The target was a DUF2188 domain-containing protein from Bradyrhizobium.

Target sequence: MHASPVTTRVTMASEHQGIEYTIVQTINPSGWKWSFERHGRSPRTGIAFNRAEAIAAVRRAIDLLLREQQRQ

Starting minibinder sequence: MRRFLRRLREKFDKGAEVLNPDDRRDFREQMQTFIDMVEARLAAAEAGEEGAEGAGSLSPEEVRQIFQMYRAMKRELRSIFKPAFDVIDRA

All structures and binding outcomes here came from a structure prediction model, and none was measured experimentally.

## Mutant 1

The edit was Q to H at position 65, in binder helix 3, where the glutamine only grazed target F49. The mutant was predicted to bind much better and became the current lead. H65 hydrogen-bonded to the backbone of target S30, and binder F34 and V38 gained contact with target F49. The ring probably anchored helix 3 to the S30 loop, helping the neighboring surface settle.

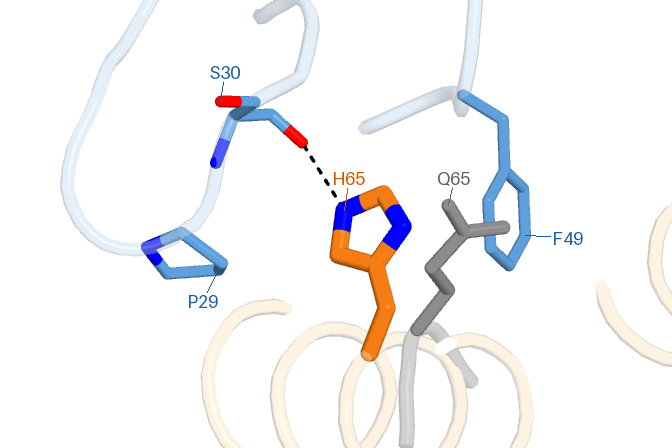
Q to H at position 65 near target P29, S30 and F49, with the old side chain gray, the new one orange and target residues blue. Dashes in these pictures mark polar contacts in a single prediction; the discussion ignores those that don't recur across predictions.

## Mutant 2

V to E at position 38, in helix 2, was combined with M to V at position 69. V38 had rested on target F49, while M69 spanned target P29, G31, I47, A48 and F49. Predicted affinity was far lower than the current lead's. The model could not place the binder reliably. A charge beside an aromatic ring and a shortened hydrophobic anchor were both plausible causes.

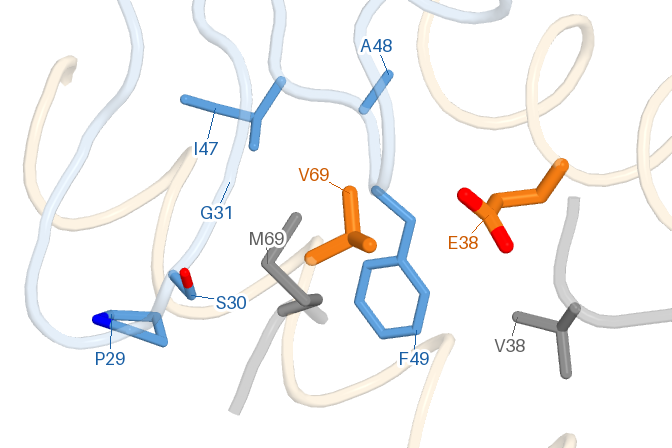
V to E at position 38 and M to V at position 69, with target P29, I47 and F49.

## Mutant 3

This mutant carried D to E at position 22 and M to R at position 69. D22 had sat near the like-charged target E68, and M69 on the patch between target P29 and F49. It came out far behind in the prediction, with no dependable binding geometry. That largely nonpolar patch was probably a poor home for arginine's charge, although the edits were not separated.

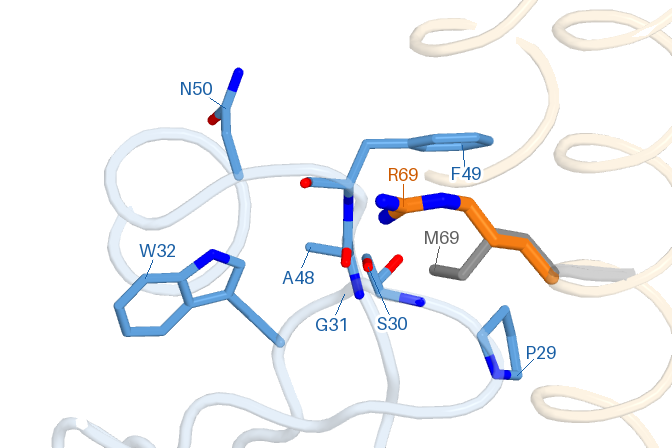
M to R at position 69, laid onto the earlier design's pose, near target P29, G31 and F49.

## Mutant 4

D to Y at position 26 replaced a helix 2 residue that formed a salt bridge with target R44. The mutant was predicted to bind much worse. Tyrosine lay against target W34 and R44 and hydrogen-bonded to the T45 backbone, while binder F34 and E76 lost contact with target I47. The new contacts apparently could not make up for the charge pair.

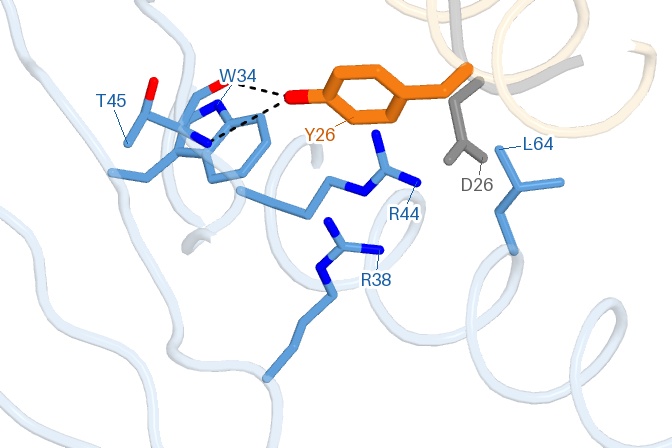
D to Y at position 26, with target W34, R44 and T45.

## Mutant 5

The edits were D to E at position 23 and R to V at position 25. D23 had no stable partner, whereas R25 touched target L64 and paired with target E68. Predicted affinity was essentially unchanged, and the current lead stayed. E23 brushed target R41, and V25 kept only the L64 contact, suggesting that the salt bridge to E68 was dispensable.

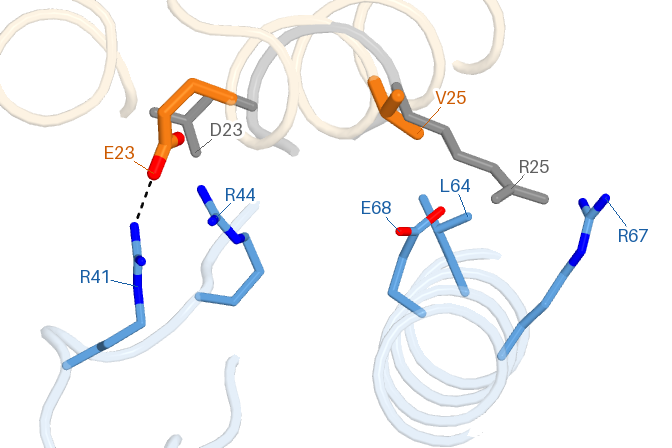
D to E at position 23 and R to V at position 25, with target R41, L64 and E68.

## Mutant 6

Helix 3 received M to W at position 73 and R to N at position 75. M73 had leaned on target I47, and R75 had just reached target P29. The prediction put this mutant far behind. W73 still met I47, but binder F34 no longer did, and N75 had no lasting contact. The bulky indole may have crowded the interface, though either edit could have been responsible.

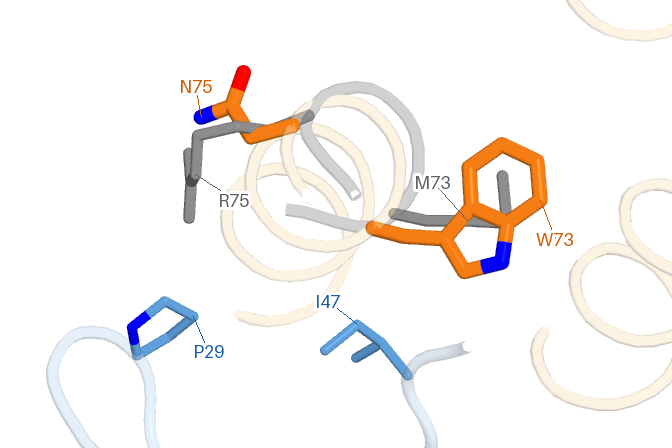
M to W at position 73 and R to N at position 75, with target P29 and I47.

## Mutant 7

M to L at position 37 accompanied E to A at position 76. M37 had contacted target A48, F49 and E53, while E76 touched target I47 and formed a salt bridge with K33. Predicted affinity was much lower. L37 kept the same partners, but A76 had none, and binder F34 came away from target F49. Either leucine's branched shape or the vacated space at position 76 could have loosened the fit.

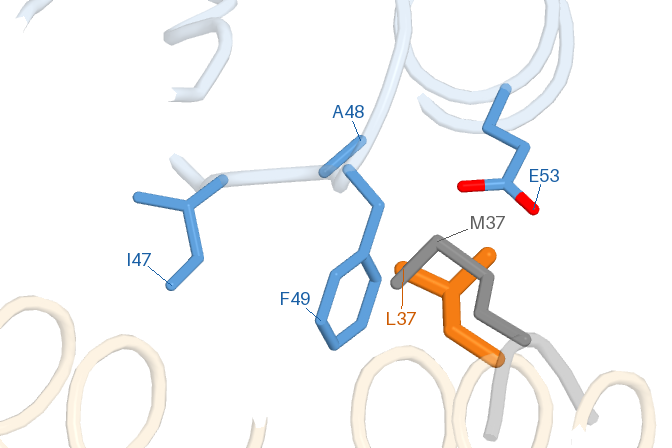
M to L at position 37, with target A48, F49 and E53.

## Mutant 8

The edits were D to W at position 22 and R to Y at position 25. Target E68 had faced a like charge in D22 and an opposite one in R25, which also touched target L64. The mutant came out about level with the current lead in the prediction and was not kept. Both rings lay against L64, and W22 also met E68. This edge of the interface appeared tolerant of very different side chains.

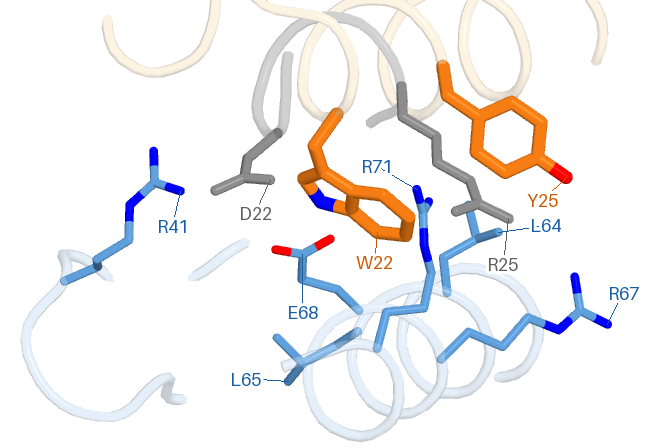
D to W at position 22 and R to Y at position 25, with target L64 and E68.

## Mutant 9

E to D at position 76 shortened the residue that touched target I47 and paired with K33. The mutant was predicted to bind about as well as the current lead, which was retained. D76 only skimmed both residues, while binder D26 gained a salt bridge with target R41. The K33 pairing therefore seemed inessential, or its loss was offset.

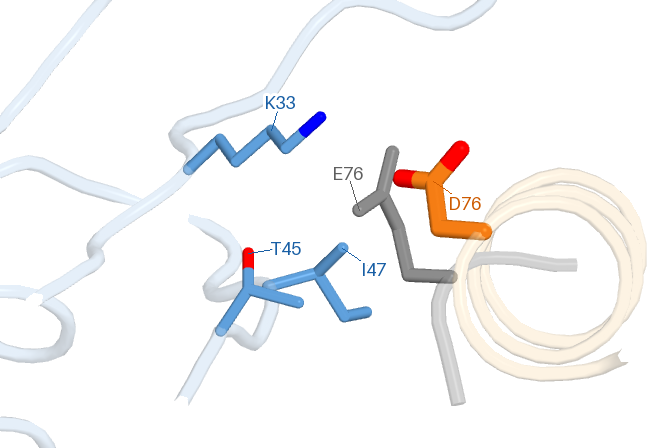
E to D at position 76, with target K33, T45 and I47.

## Mutant 10

R to M at position 41 was paired with M to V at position 69. Binder R41 had lain along target F49 and formed a salt bridge with target E53, while M69 covered the P29 to F49 patch. Predicted affinity was far lower, and the binder's placement was uncertain. Every mutant lacking M69 had shared this uncertainty, suggesting that its long nonpolar chain mattered, though it was never edited alone.

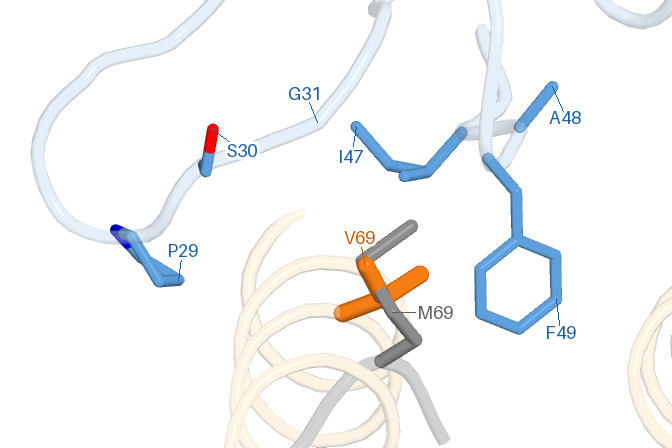
M to V at position 69, with target P29, I47 and F49.

## Mutant 11

This mutant combined M to L at position 37 with R to K at position 41. Both original residues had contacted target F49 and E53. It was predicted to bind much worse. L37 preserved its contacts, whereas K41 stayed on F49 but lost the salt bridge. Lysine may have lacked the necessary reach, although leucine, present in both this mutant and mutant 7, could also have contributed.

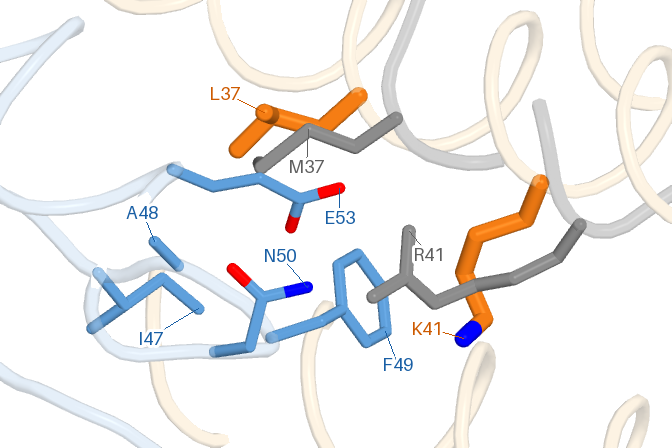
M to L at position 37 and R to K at position 41, with target A48, F49 and E53.

## Mutant 12

Helix 2 received Q to D at position 30 and M to S at position 37. Q30 had rested against target W34, and M37 against target A48, F49 and E53. The mutant came out ahead in the prediction and became the current lead. D30 formed a salt bridge with target R44, and S37 hydrogen-bonded to target E53 while still touching F49. Binder D22 also paired with target R71. Better polar matching probably helped, but neither edit could be credited alone.

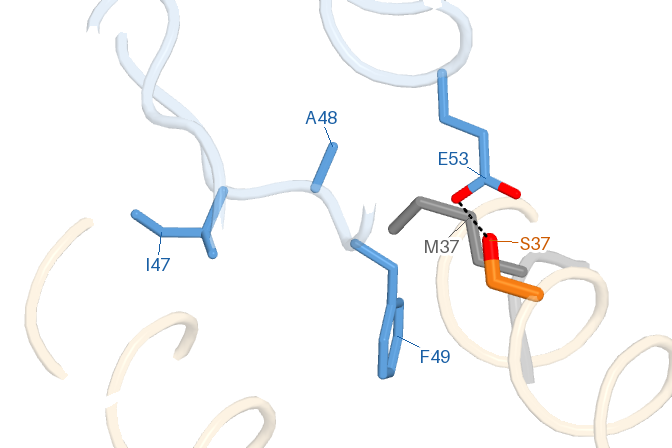
M to S at position 37, with target A48, F49 and E53.

## Mutant 13

The edits were K to L at position 14, in helix 1, and E to G at position 53, in a binder loop. Neither original residue had a persistent target contact. Predicted affinity was higher, and both edits were carried forward in the new current lead. The replacements also lacked stable target partners, so the contacts did not explain the gain.

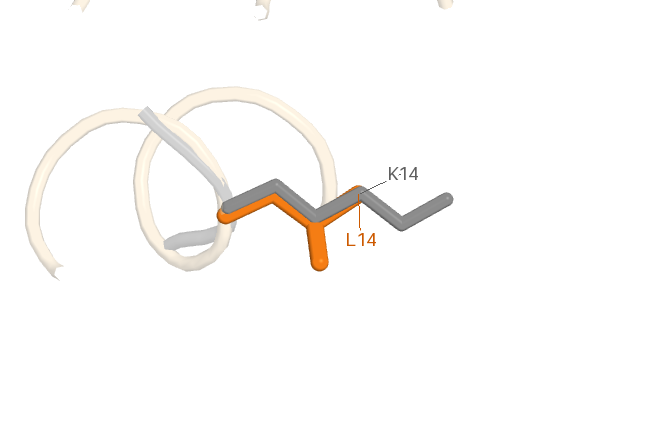
K to L at position 14, with no target residue close enough to draw.

## Mutant 14

T to I at position 33, in helix 2, came with K to P at position 82, in helix 4. T33 had hydrogen-bonded to target R60, while K82 had no regular partner. The mutant fell far behind in the prediction. I33 met target A57 instead, and binder S37 lost its hydrogen bond to target E53. P82 stayed off the target but may have disturbed its helix, compounding the lost polar contacts.

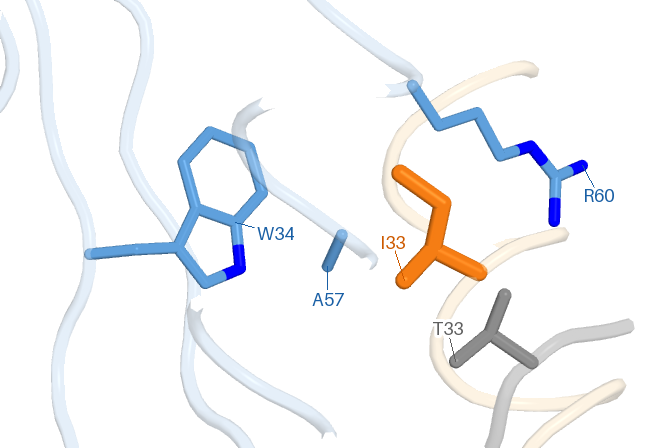
T to I at position 33, with target W34, A57 and R60.

## Mutant 15

N to D at position 20, a loop site with no stable target contact, was combined with T to I at position 33, which had bonded to target R60. The mutant was predicted to bind worse. D20 found no partner, and I33 touched target A57 and R60 without a hydrogen bond. Both isoleucine mutants thus pointed to a useful role for the threonine hydroxyl, though neither isolated it.

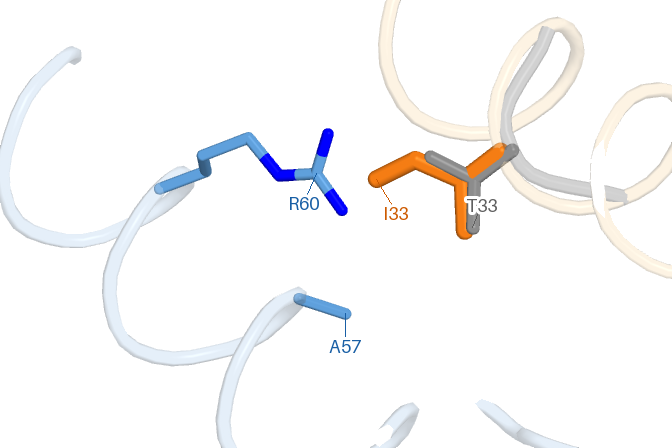
T to I at position 33, with target A57 and R60.

## Mutant 16

M to V at position 73 shortened a side chain that sat against target I47. Predicted affinity was lower. Valine scarcely reached I47, suggesting that methionine's length and flexibility were needed to fill this space.

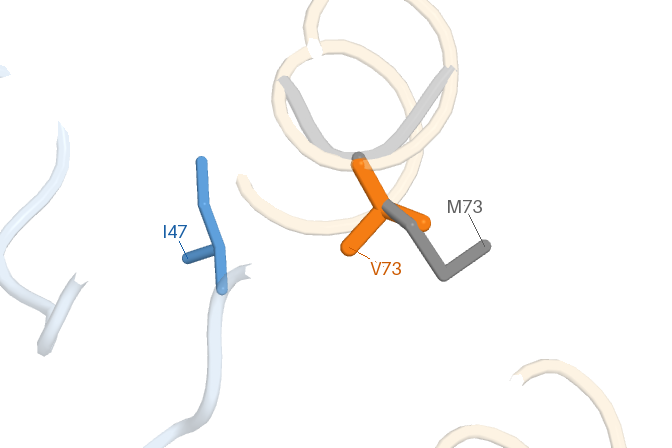
M to V at position 73, with target I47.

## Mutant 17

The edits were M to R at position 73 and F to W at position 81, in a loop. M73 had contacted target I47, and F81 target R44. The prediction placed this mutant far behind. R73 hydrogen-bonded to target T45 and lay across G46 and I47, but W81 lost hold of R44, and binder E29 lost its salt bridge with target R60. A charge beside I47 or the larger ring may have shifted the binder.

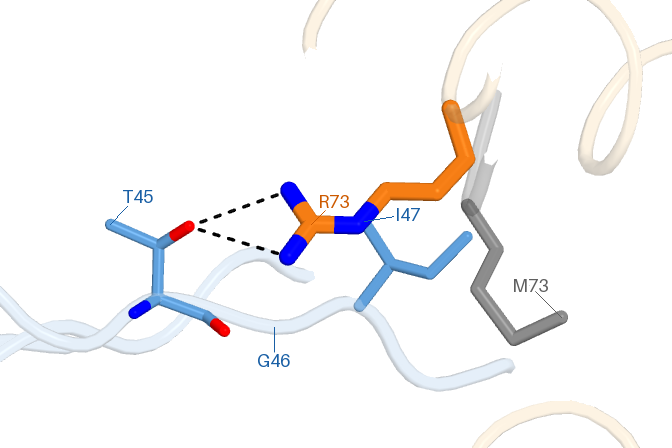
M to R at position 73, with target T45, G46 and I47.

## Mutant 18

D to K at position 30 accompanied R to Q at position 41. Binder D30 had paired with target R44, and binder R41 with target E53 while touching F49. The mutant was predicted to bind much worse. K30 met target W34 but placed a positive charge near R44, and Q41 kept only the F49 contact. The lost salt bridges and added repulsion were the likely causes.

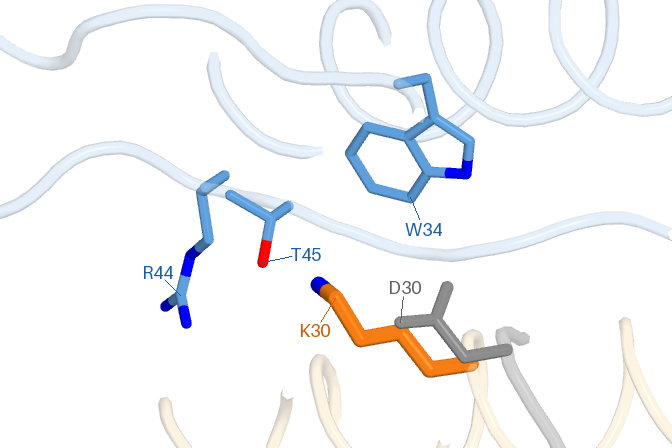
D to K at position 30, with target W34, R44 and T45.

## Mutant 19

This mutant carried D to Y at position 23 and R to Y at position 41. In the current lead, binder D23 paired with target R41, while binder R41 touched target F49 and paired with target E53. Predicted affinity was far lower. Y23 had no consistent partner, and Y41 retained only F49. As with lysine and glutamine at position 41, touching F49 seemed insufficient without the salt bridge, although each substitution came with another edit.

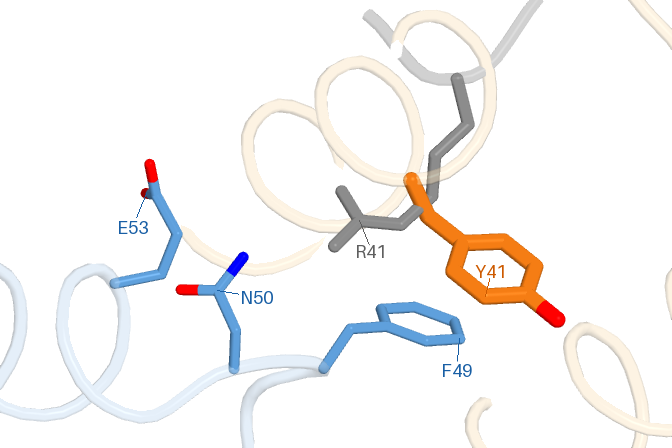
R to Y at position 41, with target F49, N50 and E53.

## What the predictions favored

Mutant 13 was the best design overall and was predicted to bind much better than the start. It carried L14, D30, S37, G53 and H65.

Final sequence: MRRFLRRLREKFDLGAEVLNPDDRRDFREDMQTFIDSVEARLAAAEAGEEGAGGAGSLSPEEVRHIFQMYRAMKRELRSIFKPAFDVIDRA

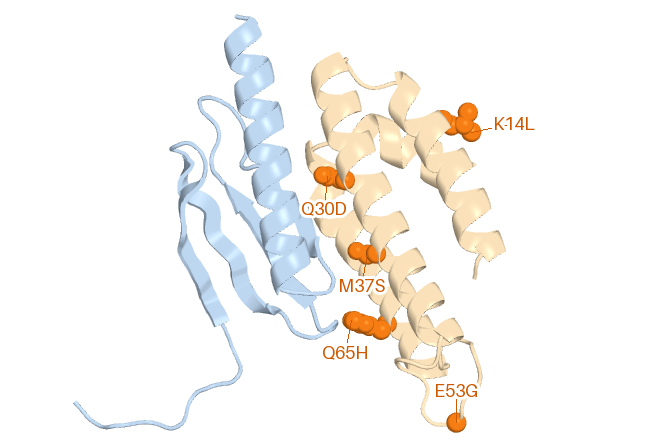
The final complex, with the target pale blue, the binder pale orange and side chains that differ from the start as orange spheres.

The predictions favored nonpolar coverage of target P29, I47 and F49, supplied by flexible methionines at binder positions 69 and 73, with F34 and V38 alongside. Histidine at position 65, bonded to the target S30 backbone, gave the clearest gain from a single edit.

Around that patch, they favored acidic residues at binder positions 26 and 30 for target R44, threonine at 33 for target R60, and serine at 37 with arginine at 41 for target E53. Apart from position 26, these preferences rested on paired edits. Positions 22, 23 and 25 appeared more tolerant, and position 76 accepted a shorter acid.

The predictions argued against short, bulky or charged replacements on the nonpolar patch, a positive charge facing target R44, and giving up the central salt bridges or hydrogen bonds for extra hydrophobic contact.